# Shaping a minibinder against a VapC toxin

A protein surface that mixes hydrocarbon with polar groups poses a chemical problem. Covering its nonpolar side chains releases water favorably, but covering a charge or a backbone carbonyl is costly unless the binder supplies a new partner. Our target, a VapC family toxin from a type II toxin-antitoxin system, presents such a surface, built mostly from helices.

Target sequence: MKRYVLDSYALIAYAKNEKGAEEVAGLLSKALHNEAELFLCVINWGEIYYITLRTQGKDKAELFRATLARYPITIVEANKELTLQAAQFKAFHKMSFADAFAAALAKNRKSVLVTGDKEFKSLESEIKINWL

Starting binder, 93 residues: QKELLEEILEIIDKSIDELAEASKKNPKKVSIDLIDELVDKISKKLKNPELEENIRPFPGALKSFGGMSPAQFEVIKEILKKDVREIFKEELE

The two are predicted to dock like this:
Amino acid sequence: MKRYVLDSYALIAYAKNEKGAEEVAGLLSKALHNEAELFLCVINWGEIYYITLRTQGKDKAELFRATLARYPITIVEANKELTLQAAQFKAFHKMSFADAFAAALAKNRKSVLVTGDKEFKSLESEIKINWL
Amino acid sequence: QKELLEEILEIIDKSIDELAEASKKNPKKVSIDLIDELVDKISKKLKNPELEENIRPFPGALKSFGGMSPAQFEVIKEILKKDVREIFKEELE
């Protein structure tokens, strides 16, 4: 069964029906049929939550929180080992720390990173990327 | 119980397909009210307060994604059907 890490870009693209939305929907359908495993780092989850809270208010952020809990996505906690890997990516690549956590999770879970964020381009030699 | 399950699954299929079609015509007119109408239709068929309670929170949570695309409607349909099946599985066990 293939493993995928979604970053904030992928979930936002799905939620707003932007480029890549249908591909993300396809992965969600596969996960609902036990044909794929989907992971989201808790840091990237928090990123989507605070963006929603800031731009749409508390009620919408709480609805996002409740809705995502119904989706076939495993939220992965950030421990020291994951944080160390994220810090190493951040130190040598131009990306946000949140993006570095998504990359770290993809590497540690031997998963394909699903994103359209070009900041991940420099990591193609270290992790597999499914470009949206 | 199996006959009720099949009936509810058919309601979900038909209702979500109707919402998806309406969304093609007027994407911003697919609203929270239409999702609430689906929940009410399912609730009437359930005639079971415990099952009704479990179903109603799920459609409400889906409202957080705003306007919906055909791909989103398919995922929502699959989630709803999965949850209904799990409710009936727990009632049989």

All structures and changes in binding described here are computed, and none is measured.

In the starting model, the binder engages mainly through its third and fourth helices. On helix 3, Phe58 lies against target Arg70 and Phe65 against target Ala15. On helix 4, Val75 and Ile79 make nonpolar contacts, Gln72 and Glu78 form hydrogen bonds, and Asp83 makes a salt bridge.

Each round alters the best design so far, called the incumbent. Target residues are always marked as such, and all others belong to the binder.

## Round 1: tryptophan in place of Phe58, valine in place of Ala61

Tryptophan at 58 with valine at 61 is predicted to match the incumbent. Both sit on helix 3. The larger ring trades contact with target Arg70 for target Thr67 and Tyr71, while valine rests on target Leu63, which alanine only grazed. The added bulk brings no evident net benefit, and the starting design stays.

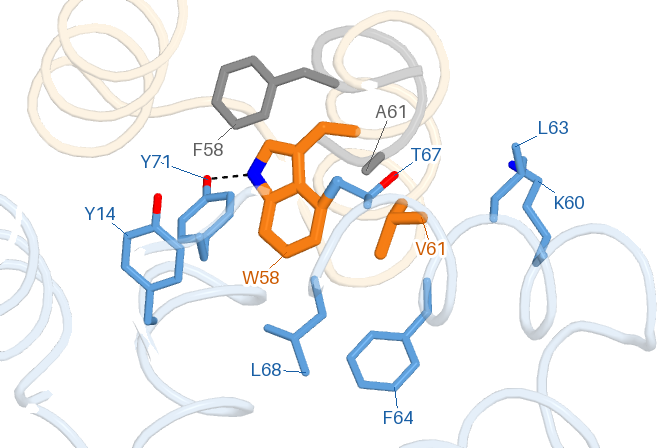
Tryptophan 58 and valine 61 near target Leu63, Thr67 and Tyr71, with old side chains overlaid in gray, new ones in orange and target residues in blue. The close-ups each come from a single predicted structure, whose polar contacts are dashed; the text goes by what most predictions agree on, which may be fewer bonds.

## Round 2: asparagine in place of Pro57, valine in place of Ile76

Asparagine at 57 and valine at 76 render the binder more potent in the prediction. Proline had no lasting contact, whereas Asn57 meets target Leu63. On helix 4, valine skims target Tyr71 just as isoleucine did. Elsewhere, Phe58 gains target Tyr71 and Phe65 gains target Lys16.

Replacing proline restores a backbone NH and may let helix 3 settle better, although neither substitution is tested alone. Both carry forward.

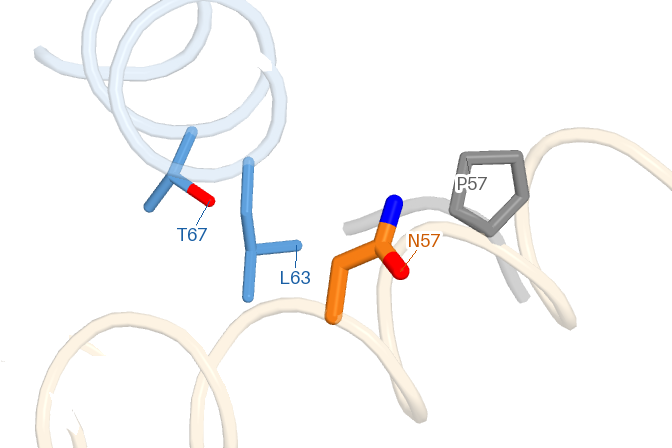
Asparagine in place of Pro57, with target Leu63 and Thr67.

## Round 3: asparagine in place of Phe65, phenylalanine in place of Glu78

If tested, the variant with Asn65 and Phe78 is expected to come out behind the incumbent. Phe65 spans target Ala15, Lys16, Thr52 and Phe64, and the small, polar asparagine holds none of them. Phe58 also loses its packing. On helix 4, Phe78 presses against target Leu32 and His33, which glutamate only brushed, and Gln72 picks up target Asn17.

These gains probably cannot repay the loss of a well-seated ring at 65. Neither substitution is kept.

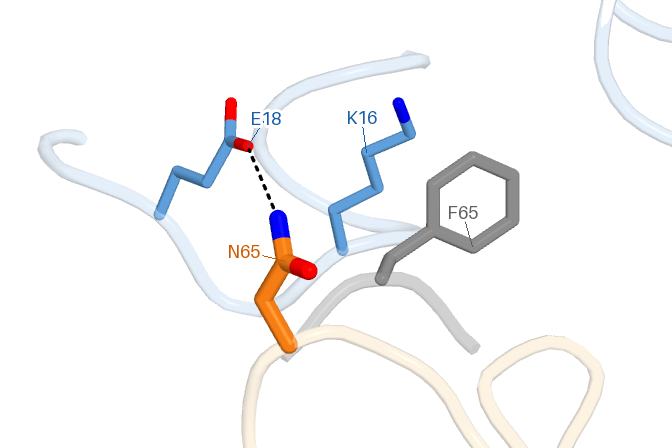
Asparagine in place of Phe65, with target Lys16 and Glu18.

## Round 4: phenylalanine in place of Ala61, asparagine in place of Ser64

With Phe61 and Asn64 on helix 3, predicted binding holds steady. Position 61 exchanges target Leu63 and Thr67 for target Phe64, and position 64 loosens its contact with target Lys60. Meanwhile, the binder's Phe65 loses target Thr52 and Phe64. The two binder rings may compete for one patch, so that packing is merely redistributed. The incumbent stays.

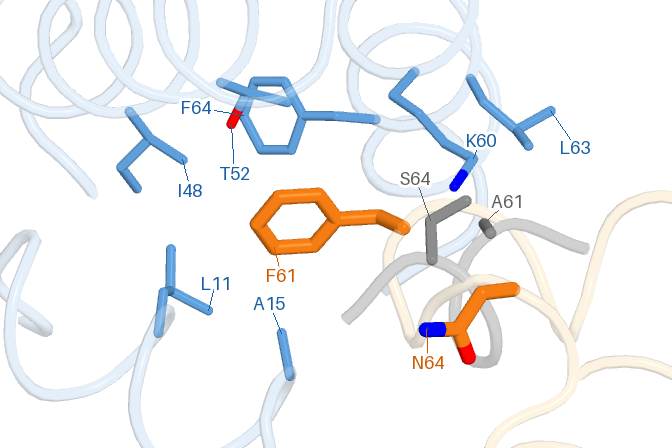
Phenylalanine 61 and asparagine 64, with target Thr52, Lys60, Leu63 and Phe64.

## Round 5: lysine in place of Phe65, aspartate in place of Ser69

For lysine at 65 with aspartate at 69, the computed verdict is strongly unfavorable. Lysine keeps none of the ring's contacts. In the following loop, Ser69 lightly touched target Asn17, whereas aspartate brings a negative charge near target Glu22. Gln72 also loses its hydrogen bond to the backbone of target Ala15.

Lost packing and charge repulsion are both plausible causes, and their shares cannot be separated. The pair is dropped.

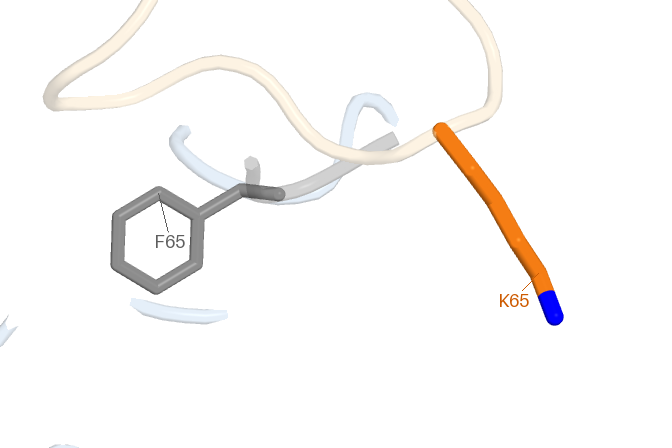
Lysine in place of Phe65, with no target residue near enough to draw.

## Round 6: arginine in place of Lys82

Between the incumbent and the Arg82 variant, the better predicted binder is the variant. Lysine, on helix 4, hardly reached target Leu32. Arginine lies against that leucine and donates a hydrogen bond to the backbone of target Arg70.

Because the charge is unchanged, the gain probably reflects the reach and shape of the guanidinium group, which appear to outweigh its closeness to the positive side chain of target Arg70. Arg82 joins the incumbent.

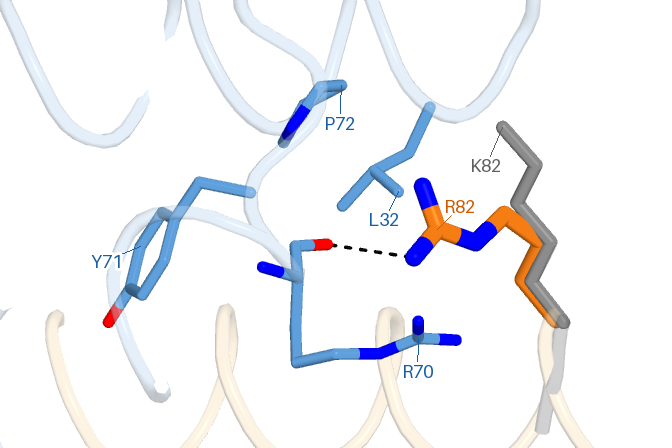
Arginine in place of Lys82, with target Leu32, Arg70, Tyr71 and Pro72.

## Round 7: lysine in place of Ile79

Lysine at 79 is predicted to underperform the incumbent by a wide margin. Ile79, on helix 4, nestles among target Leu32, Arg70 and Tyr71. With lysine, the complex cannot be modelled reliably, so no new contacts can be described. A likely difficulty is the cost of stripping water from a charge in a largely nonpolar spot. Isoleucine stays.

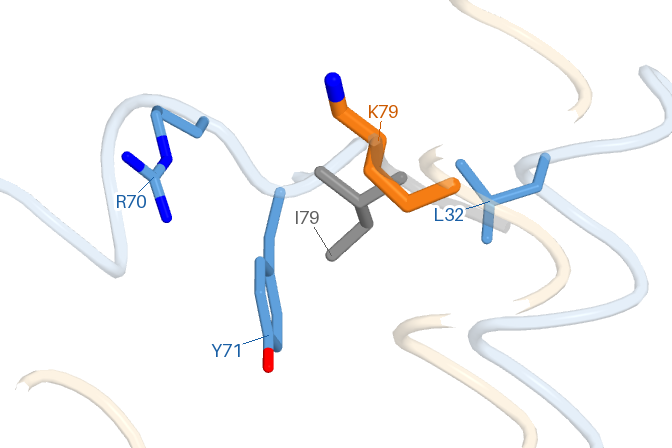
Lysine in place of Ile79, with target Leu32, Arg70 and Tyr71.

## Round 8: aspartate in place of Ile79

Aspartate at 79 makes the binder far less potent in the prediction. One might imagine it pairing with target Arg70, but again no trustworthy arrangement emerges. Since both signs of charge fare badly, the position seems to need the hydrocarbon that isoleucine lays against target Leu32 and Tyr71. The incumbent is unchanged.

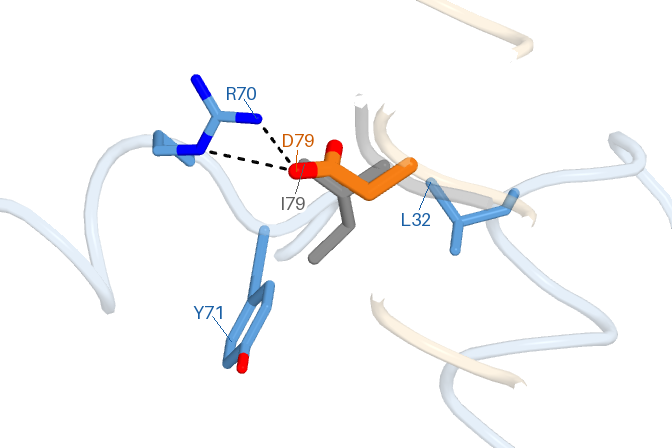
Aspartate in place of Ile79, with target Leu32, Arg70 and Tyr71.

## Round 9: aspartate in place of Glu10

In a binding test, the Asp10 variant would be expected to finish level with the incumbent. Neither acid at this helix 1 position has a persistent contact with the target, so removing one methylene while keeping the charge has little to act on. Glu10 is retained.

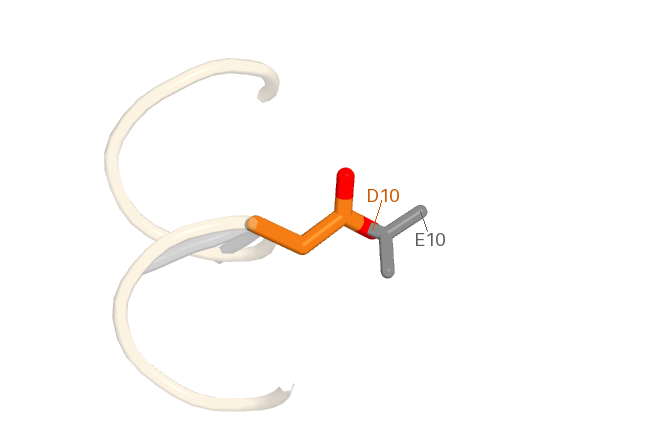
Aspartate in place of Glu10, with no target residue close enough to show.

## Round 10: tyrosine in place of Asp83

With tyrosine at 83, modelled binding deteriorates. Asp83, on helix 4, forms a salt bridge with target Arg70. Tyrosine hydrogen-bonds to that arginine and leans on it, but offers no negative charge. Asn54 also loses target Arg70, and Ser69 loses target Asn17.

Although the like-charge approach of Arg82 to target Arg70 disappears too, the salt bridge seems worth more than what replaces it. Asp83 stays.

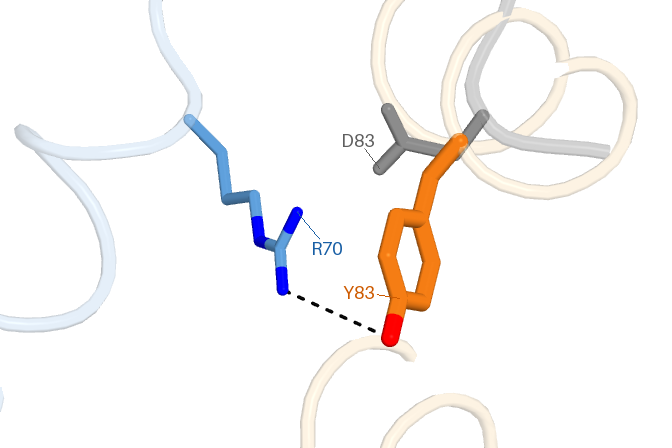
Tyrosine in place of Asp83, with target Arg70.

## Round 11: methionine in place of Ile16, aspartate in place of Ser43

The computed effect of methionine at 16 with aspartate at 43 is neutral. These positions lie on helices 1 and 2 respectively, and neither engages the target steadily before or after, which fits the result. Neither substitution is adopted.

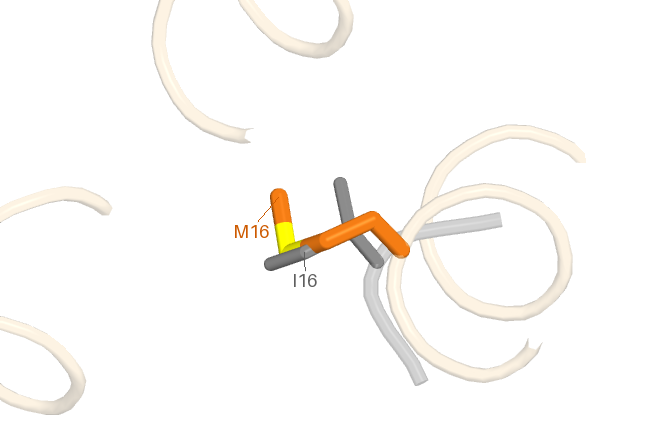
Methionine in place of Ile16, with no target residue within drawing range.

## Round 12: valine in place of Ala71

Of the incumbent and the Val71 variant, neither is predicted to be the better binder. Alanine, on helix 4, grazes target Glu22 and Ala25. Valine makes fuller contact with target Glu22, and Val75 gains target Tyr14. Hydrocarbon laid against a charged side chain may simply earn little. Ala71 remains.

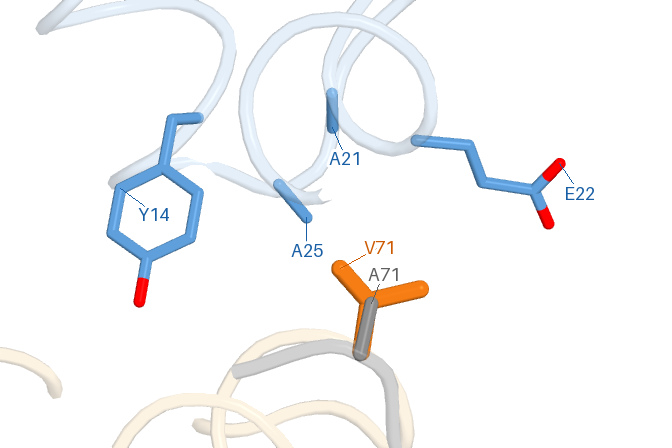
Valine in place of Ala71, with target Tyr14, Ala21, Glu22 and Ala25.

## Round 13: methionine in place of Gln72, threonine in place of Glu78

Methionine at 72 with threonine at 78 falls far short of the incumbent in predicted binding. Gln72 rests on target Tyr14 and hydrogen-bonds to the backbone of target Tyr14 and Ala15. Methionine covers both residues but makes neither bond. Threonine likewise gives up the hydrogen bond from Glu78 to target Ser29 and touches target Leu32 instead.

Both helix 4 substitutions exchange polar pairing for plain contact, possibly leaving target groups covered but unsatisfied. Both are discarded.

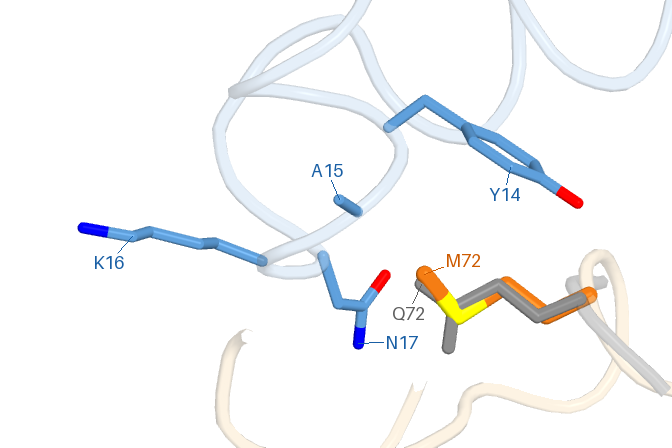
Methionine in place of Gln72, with target Tyr14, Ala15, Lys16 and Asn17.

## Round 14: lysine in place of Leu4, glutamine in place of Phe58

Lysine at 4 and glutamine at 58 are predicted to make the binder far more potent. In the incumbent, Phe58 sits against target Thr67. Glutamine keeps that contact and adds a hydrogen bond to the same residue's backbone. Glu86 gains a salt bridge with target Arg70 and Phe65 reaches target Gln56, while Ser69 loses target Asn17 and Val75 loses target Tyr71.

Position 4, on helix 1, has no stable contact in either form. Gln58 is thus the more visible explanation, but Lys4 could contribute through charge or folding. Both carry forward.

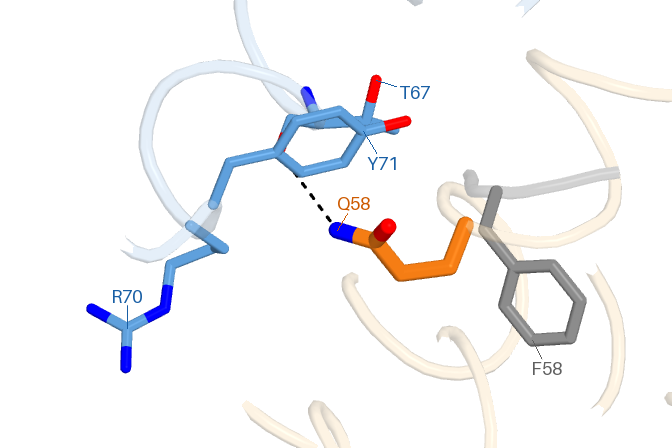
Glutamine in place of Phe58, with target Thr67, Arg70 and Tyr71.

## Round 15: serine in place of Ala61, arginine in place of Gln72

Put to the test, the variant with Ser61 and Arg72 is expected to trail far behind the incumbent. Serine keeps alanine's contacts with target Leu63 and Thr67 but loses target Phe64. Arginine lies over target Tyr14 and Ala15, yet bonds only to the backbone of the latter. Ser69, Ala71 and Val75 each gain some packing.

Poorer hydrogen-bond geometry at 72, a hydroxyl in nonpolar surroundings at 61, or both could be responsible. The incumbent stands.

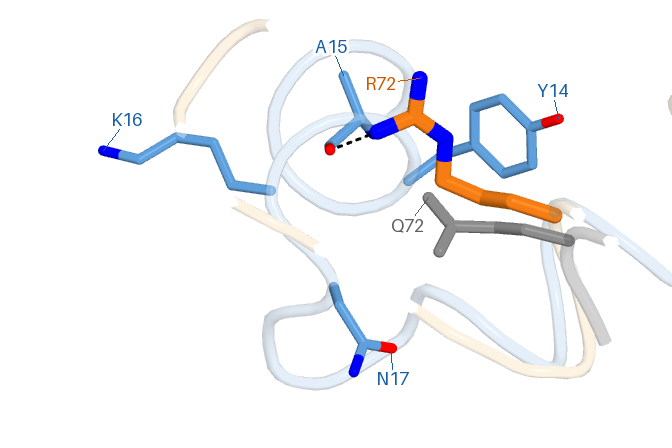
Arginine in place of Gln72, with target Tyr14, Ala15, Lys16 and Asn17.

## Round 16: methionine in place of Gly67

With methionine at 67, predicted binding stays about the same. The loop glycine has no regular partner on the target, and methionine only brushes target Asn17, presumably burying too little surface to matter. Gly67 is kept.

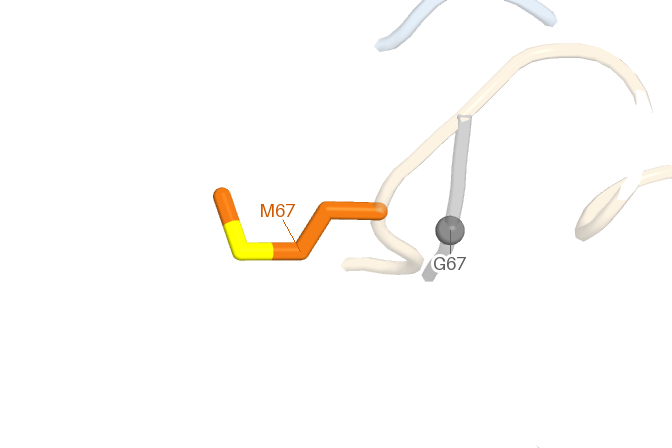
Methionine in place of Gly67, with no target residue near enough to appear.

## The final design

The best design overall comes from round 14, and it is predicted to bind far better than the start, with a confidently modelled interface. It carries the substitutions Lys4, Asn57, Gln58, Val76 and Arg82.

Final sequence: QKEKLEEILEIIDKSIDELAEASKKNPKKVSIDLIDELVDKISKKLKNPELEENIRNQPGALKSFGGMSPAQFEVVKEILKRDVREIFKEELE

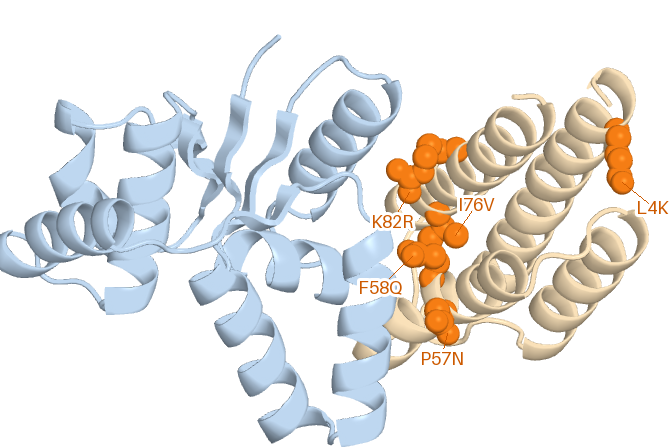
The whole final complex, with the target in pale blue, the binder in pale orange and side chains that differ from the start as orange spheres.

## What this target wants from a binder

The predictions favor a nonpolar anchor on each contacting helix: Phe65 across target Ala15, Thr52 and Phe64, and Ile79 against target Leu32 and Tyr71. Ala61 and Val75 add packing nearby. The evidence is most direct for Ile79, since Phe65 is only replaced alongside other changes.

Around these anchors, the predictions favor side chains that hydrogen-bond to the target's backbone: glutamine at 72 for target Tyr14 and Ala15, glutamine at 58 for target Thr67, and arginine at 82 for target Arg70. Of these, only Arg82 is tested alone. They also favor an acid at 83 facing target Arg70, joined in the final model by Glu86, and possibly asparagine over proline at 57.

The changes to avoid, on these predictions, are a charge at 79 and loss of the salt bridge at 83. Paired substitutions also caution against polar residues at 65, replacing Gln72, and placing an acid near target Glu22. Extra bulk at 61, 67 or 71 offers no expected gain.